Student: The target is a bacterial coenzyme Q-binding protein COQ10 START domain-containing protein.

Target sequence: MIVVERRRTVAAPRSSVWAVLVDPWRFGDWWPRAVSSERAGAGAWRARLAPPRRPQATVTAVFERCETHEPTRFVFRQRVDGTPFGRTFRRVEWAFELARRGDGVSERTEIAATARVELKGLGRLGSLQVRRAFRRTADSALARLDALLAGDPRKA

Starting binder: MTEKEKKAIIKYLKGKINGAIKEVQSMDVKTTEDAQKVANIVNAPEIVMDIYTKDSPEVEAAMEANVQKLDKVENKKMAKLRKLEA

In silico complex, binder last:
Amino acid sequence: MIVVERRRTVAAPRSSVWAVLVDPWRFGDWWPRAVSSERAGAGAWRARLAPPRRPQATVTAVFERCETHEPTRFVFRQRVDGTPFGRTFRRVEWAFELARRGDGVSERTEIAATARVELKGLGRLGSLQVRRAFRRTADSALARLDALLAGDPRKA
Amino acid sequence: MTEKEKKAIIKYLKGKINGAIKEVQSMDVKTTEDAQKVANIVNAPEIVMDIYTKDSPEVEAAMEANVQKLDKVENKKMAKLRKLEA
């Protein structure tokens, strides 16, 4: 099991961060390489991802809600079985935890993003590279959330 | 990353790309659902490959021929679908 945890404090109320995190239609605004996202049944959503070398192409990834404890903890996993991602990954799970810092107009939110990743077969040879990649993904997601919330917190 | 690790990763990635090539070649693409399956088979390995190549130009260079072949196979299938939709 590879476990990666990254943190970022954003200048937004916890309720605003929560509203973005749990909205499947907003996932494409902050998830790395996601160009769009839509609900795909109860507790699931489908994102269209742009591959790094072919930004005009798309690959679909389906995500499923695992835990929802408003406004502090949101856990979801990528559905990898029966998809091409299942050749490399046995499990990909993400947990987002929100902690309030201050209150009122000064409220900030610390976001902890944790990835739990299980590799299959010879993919385990690159566990360090996978750790680095998921660290970069977490940092990018947190940076995009920060930018999204800083643009217009009142729209939330 | 050691030279032994680079060679093992290159072999692993070539196996994944060649497997994707074979899978796409065996498909008959008649619908947009089929086309999305092809796109997923082609592009999921590219996302995975980026994990191993992002900080290793040598590994990335070693994969170029395999990636080009996969692109050609995908383009052939997509061209067939575009004719059916026209």

All structures and binding outcomes here come from computed predictions, not measurements.

Do phenylalanine in place of the binder's Ile9 and tyrosine in place of Asn43 favour binding or disfavour it?

Tutor: They are predicted to favour it, and both carry forward. Ile9 only grazes the target, whereas Phe9 rests on target Leu125 and Gly126. Tyr43 keeps asparagine's contacts with target Pro51 and Val59 and adds Arg54 and Ala57. Both rings plausibly bury more surface, though their contributions cannot be separated.

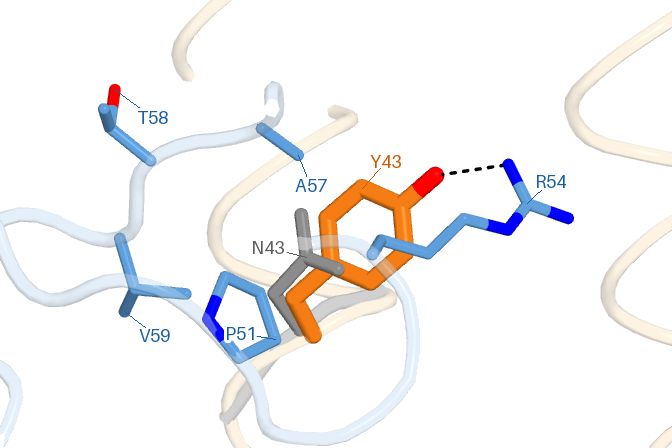
Tyrosine (orange) in place of Asn43 (gray), with target Pro51, Arg54, Ala57, Thr58 and Val59 (blue). Only one of the repeated predictions is pictured each time, with dashes for its possible hydrogen bonds; a bond that most other predictions lack is treated as absent in the text.

Student: How would binding shift with tyrosine in place of Glu5 and leucine in place of Ile51?

Tutor: It would likely weaken relative to the best design so far. Tyr5 meets target Leu125, as glutamate does. Leu51, in the second helix, keeps target Ala133 but trades Val130 for Phe89 and Phe134. The different branching may fit less well, but Tyr5 could also be responsible.

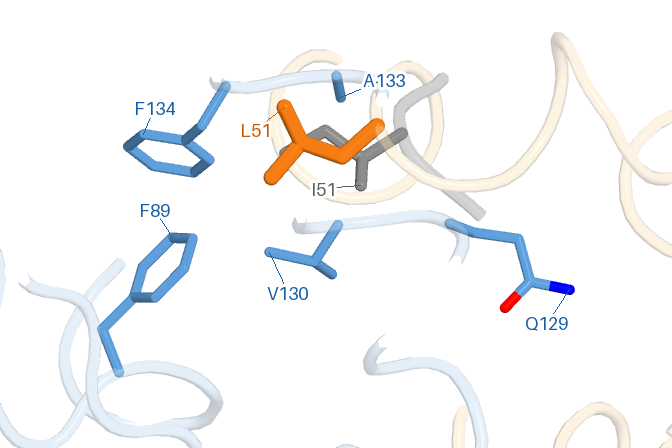
Leucine in place of Ile51, near target Phe89, Val130, Ala133 and Phe134.

Student: How does a mutant with phenylalanine in place of Ile41 and methionine in place of Lys54 fare?

Tutor: Far worse, by prediction. Phe41 gains contact with target Pro84, while Met54 loses lysine's contact with target Arg136. Removing a positive charge near arginines might seem helpful, but the lost contact or the added bulk at 41 may matter more.

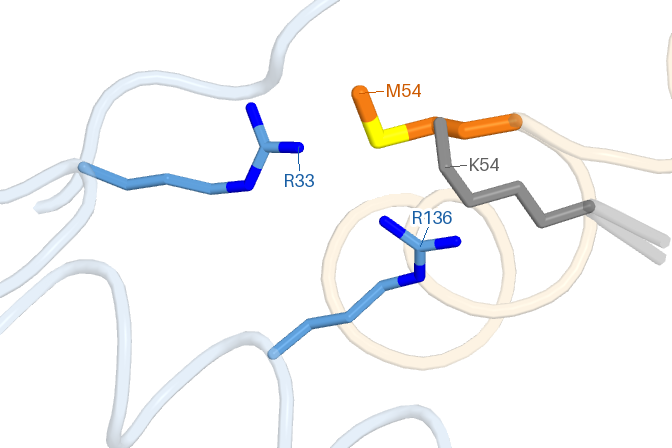
Methionine in place of Lys54, with target Arg33 and Arg136.

Student: Does glutamate in place of Asp55 favour binding?

Tutor: The prediction disfavours it. The longer side chain keeps this loop residue's salt bridge to target Arg136 and adds one to Arg132. However, binder Tyr52 loses its contact with target Thr88 and its hydrogen bond to the Gly123 backbone, which may outweigh the gain.

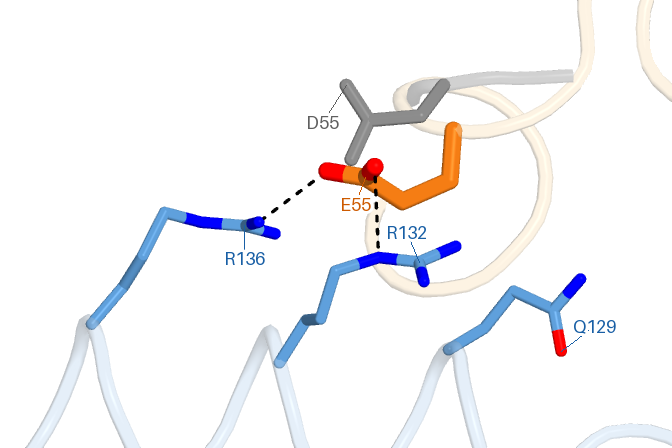
Glutamate in place of Asp55, with target Gln129, Arg132 and Arg136.

Student: What would alanine in place of Val48 and serine in place of Asp50 do to binding?

Tutor: It would probably weaken greatly. Ala48 touches target Phe89 instead of Thr88, and Ser50 gives up the salt bridge to target Arg33 and the contact with Pro52. Either loss from the second helix could be costly.

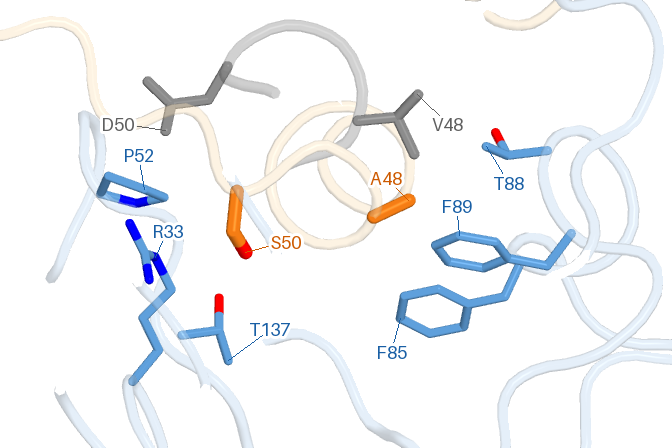
Alanine in place of Val48 and serine in place of Asp50, near target Arg33, Pro52, Thr88 and Phe89.

Student: How do glutamine in place of Phe9 and methionine in place of Val67 compare with the best design so far?

Tutor: They fare worse in the model. Gln9 hydrogen-bonds to target Gln129 and the Leu125 backbone, and Met67 reaches target Arg53 from the third helix. These gains may not repay losing the ring, especially as binder Tyr52 also leaves target Thr88 and Val130.

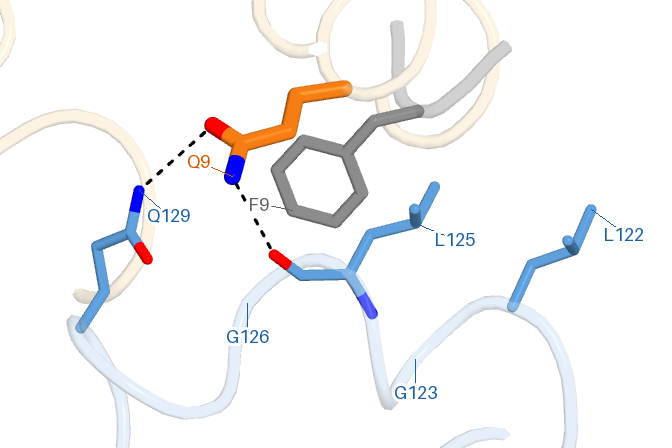
Glutamine in place of Phe9, near target Leu125, Gly126 and Gln129.

Student: Do tyrosines in place of Val67 and Glu74 help or hinder binding?

Tutor: Neither, the prediction suggests, so they are not kept. Tyr67, like valine, only brushes target Arg53. Tyr74 lies against target Arg54, where glutamate has no lasting contact. These third-helix positions seem peripheral.

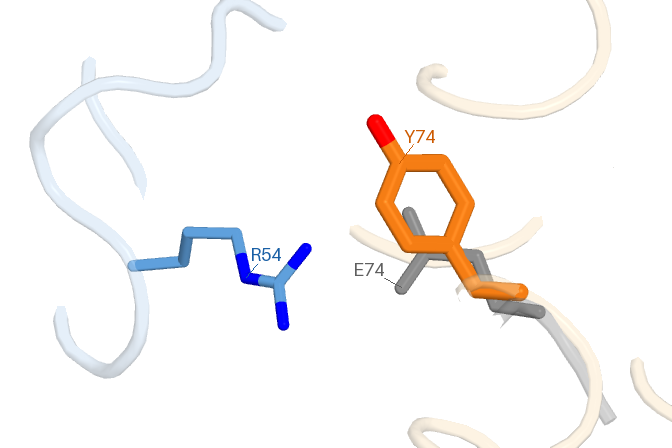
Tyrosine in place of Glu74, with target Arg54.

Student: How would binding shift with alanine in place of Glu46?

Tutor: It would probably strengthen, and this mutant becomes the best design so far. Glu46 touches target Pro52 and Arg53 and hydrogen-bonds to the latter's backbone, while alanine hardly reaches Pro52. The contacts don't explain the gain. Perhaps alanine steadies the helix or avoids the cost of stripping water from a charge.

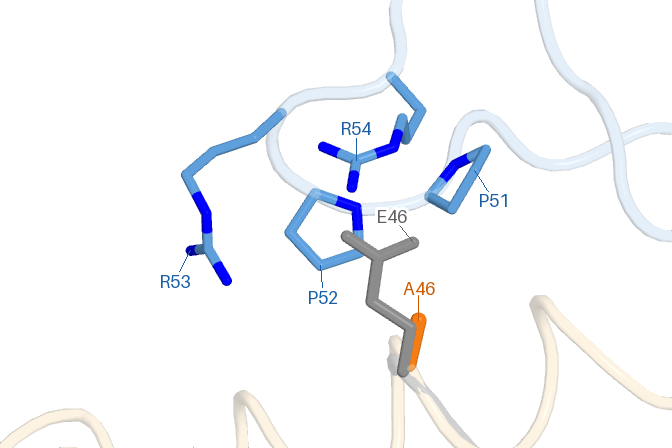
Alanine in place of Glu46, beside target Pro51, Pro52, Arg53 and Arg54.

Student: How does the mutant with phenylalanine in place of Tyr12 and arginine in place of Lys16 fare?

Tutor: About equally in the model, so neither is kept. Phe12 retains tyrosine's contacts with target Leu122 and Gly123, suggesting the hydroxyl is dispensable. Arg16 gains a hydrogen bond to the backbone of target Arg87, without evident net benefit.

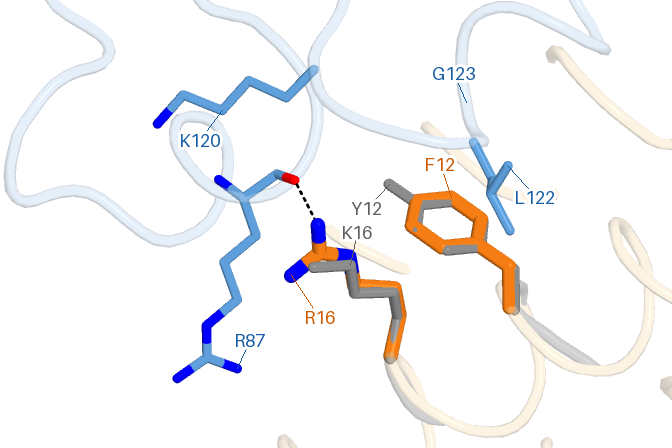
Phenylalanine in place of Tyr12 and arginine in place of Lys16, with target Arg87, Lys120, Leu122 and Gly123.

Student: Do histidine in place of Tyr12 and glycine in place of Ala20 favour binding?

Tutor: They are predicted to disfavour it strongly. The smaller, more polar His12 keeps target Leu122 but loses Gly123. Position 20 scarcely meets the target either way, but glycine could loosen the first helix, so both may contribute.

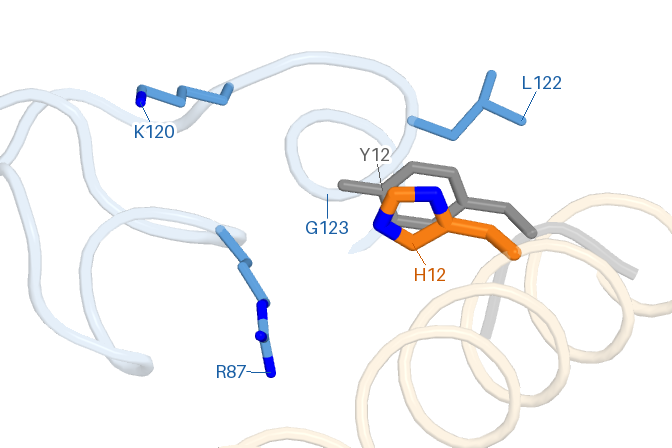
Histidine in place of Tyr12, near target Leu122 and Gly123.

Student: How would binding respond to alanine in place of Ile41?

Tutor: It would probably strengthen, and Ala41 carries forward. Both side chains only skim target Pro84, so the contacts offer no explanation. A small, helix-favouring residue may let the second helix settle better, which would fit the poor result of the mutant containing Phe41.

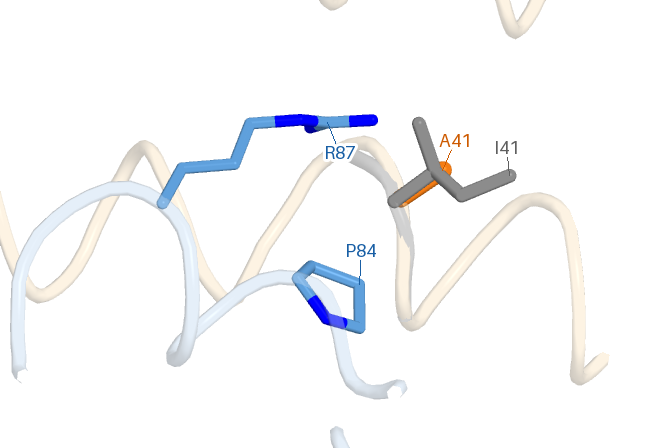
Alanine in place of Ile41, with target Pro84 and Arg87.

Student: How does alanine in place of Tyr52 fare?

Tutor: Far worse, with no reliable binding arrangement predicted. Tyr52, on the second helix, nestles among target Thr88, Gly123, Gly126 and Val130 and hydrogen-bonds to the Gly123 backbone. Glycines leave room for a ring to approach the target helix, and alanine presumably cannot fill that space.

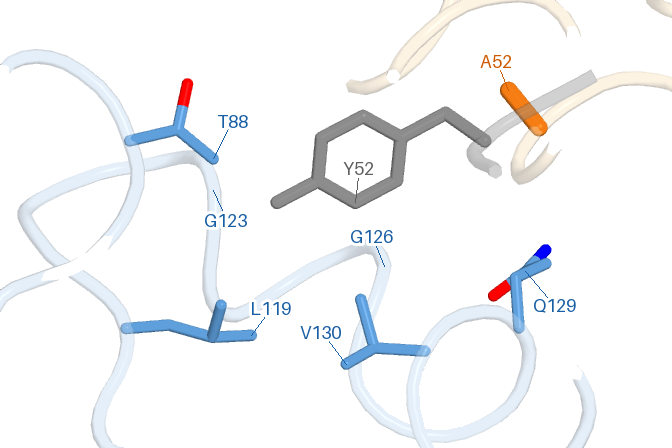
Alanine in place of Tyr52, near target Thr88, Gly123, Gly126 and Val130.

Student: Is binding favoured by threonine in place of Tyr12 together with glutamate in place of Asp55?

Tutor: It is strongly disfavoured in the prediction, which cannot place the binder with confidence. Tyr12 normally covers target Leu122 and Gly123, and Asp55 pairs with target Arg136. Glu55 was already unfavourable alone, and losing the ring probably adds to the damage.

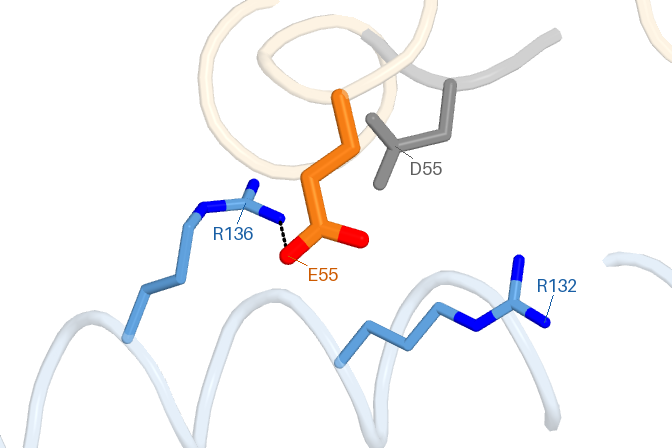
Glutamate in place of Asp55, with target Arg132 and Arg136.

Student: How would binding shift with glutamates in place of both Asp55 and Gln68?

Tutor: It would likely weaken sharply. Glu55 again adds target Arg132 to the Arg136 salt bridge, while position 68 has no stable target contact before or after. The contacts don't explain so large a drop, though every mutant containing Glu55 has lost ground.

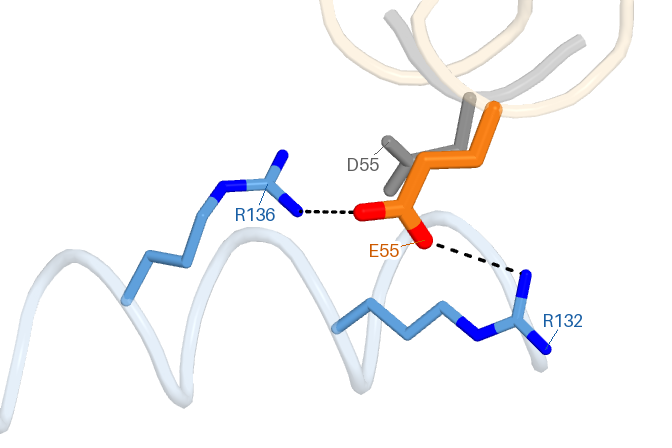
Glutamate in place of Asp55, alongside target Arg132 and Arg136.

Student: How does a mutant with arginine in place of Ile47 and glutamate in place of Ile51 fare?

Tutor: Far worse, and the model finds no dependable complex. Ile47 sits against target Pro51, Val59 and Phe85, and Ile51 against target Val130 and Ala133. Burying charges in these nonpolar patches is probably expensive.

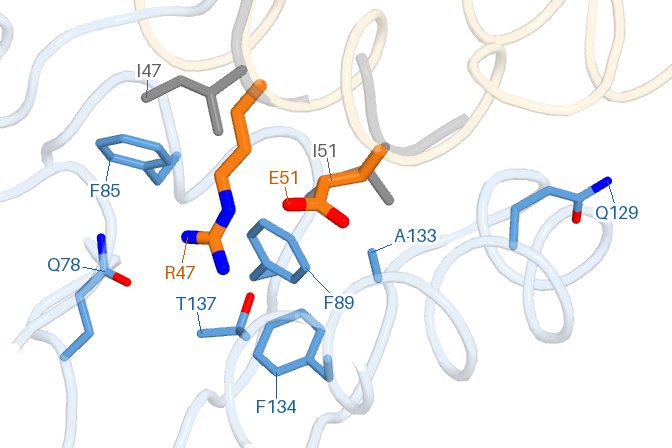
Arginine in place of Ile47 and glutamate in place of Ile51, overlaid on the earlier design's pose near target Phe85, Phe89, Ala133 and Phe134.

Student: Does tryptophan in place of Val48 favour binding or disfavour it?

Tutor: It disfavours it greatly, by prediction. Trp48 keeps valine's contact with target Thr88 and adds a hydrogen bond to it, but binder Gln36 and Asn40 lose their hold on target Thr60. The bulky ring may lever the second helix away from that strand.

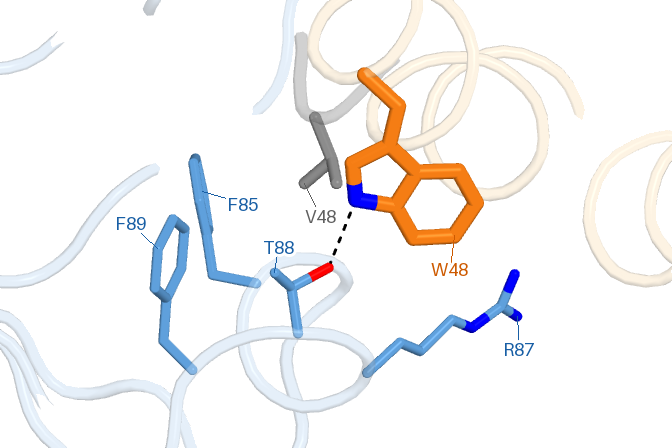
Tryptophan in place of Val48, with target Phe85, Arg87, Thr88 and Phe89.

Student: What would asparagine in place of Phe9 do to binding?

Tutor: It would probably weaken a great deal. Asn9 hardly reaches target Leu125 and Gly126, the binder shifts, and its Met1 and Glu5 also leave Leu125. This single substitution suggests that the ring anchors the first helix, consistent with the Gln9 mutant.

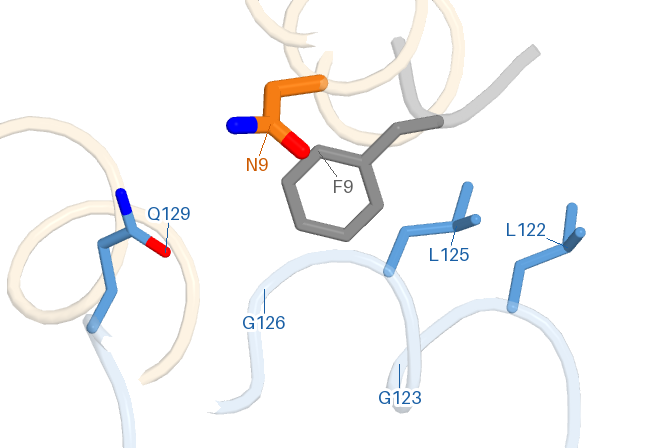
Asparagine in place of Phe9, near target Leu125, Gly126 and Gln129.

Student: How do phenylalanine in place of Pro45 and proline in place of Ile51 fare?

Tutor: Far worse, according to the model. Phe45 loses proline's faint contact with target Pro84, and Pro51 keeps target Ala133 but loses Val130. Proline lacks a backbone amide hydrogen and may distort the helix beside binder Tyr52, which leaves target Thr88. Phe45 may share the blame.

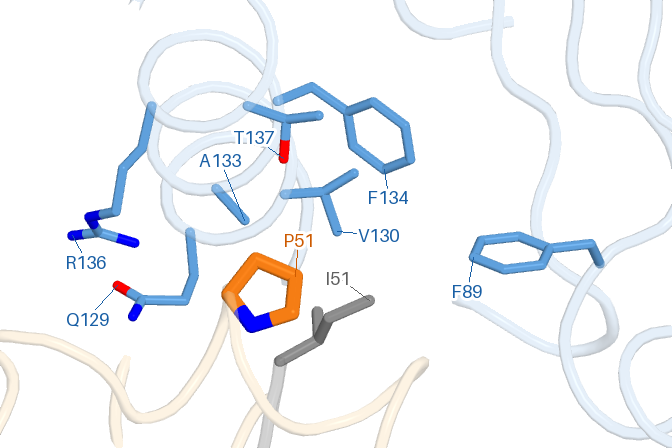
Proline in place of Ile51, near target Val130 and Ala133.

Student: Which design is best overall, and what does this target want?

Tutor: The best carries Phe9, Ala41, Tyr43 and Ala46. It is predicted to bind far better than the starting design, with a confidently modelled interface.

Its sequence: MTEKEKKAFIKYLKGKINGAIKEVQSMDVKTTEDAQKVANAVYAPAIVMDIYTKDSPEVEAAMEANVQKLDKVENKKMAKLRKLEA

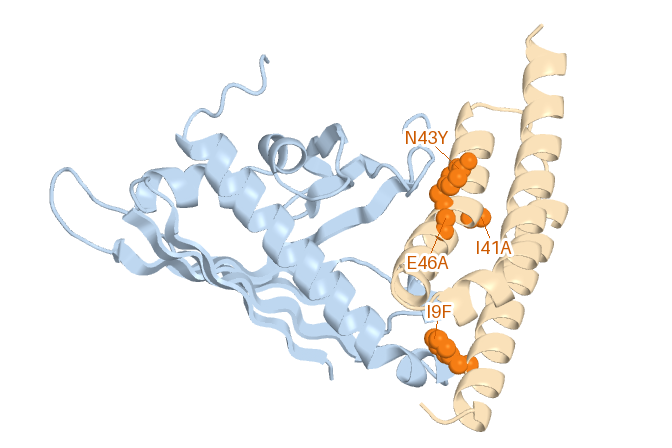
The final complex, with the target pale blue, the binder pale orange and side chains that differ from the start as orange spheres.

Tutor: The predictions favour aromatic rings against the target's Leu122 to Gly126 stretch: phenylalanine at binder position 9, tyrosine or phenylalanine at 12, and tyrosine at 52. Along the second helix they favour compact nonpolar residues, with Ile47 against target Val59 and Phe85, Val48 against Thr88, and Ile51 against Val130 and Ala133. Tyr43 covers target Pro51 and Val59, though its benefit is never isolated, and alanine suits positions 41 and 46.

Around this core, the favoured design pairs binder Asp50 with target Arg33 and binder Asp55 with target Arg136, while binder Gln36 and Asn40 hold the target around Thr58 and Thr60.

The predictions argue against small or polar replacements for the rings, charges at 47 and 51, proline at 51, tryptophan at 48 and glutamate at 55, although several of these appear only in paired substitutions. An extra hydrogen bond or salt bridge seems worth little if it disturbs the fit of the core.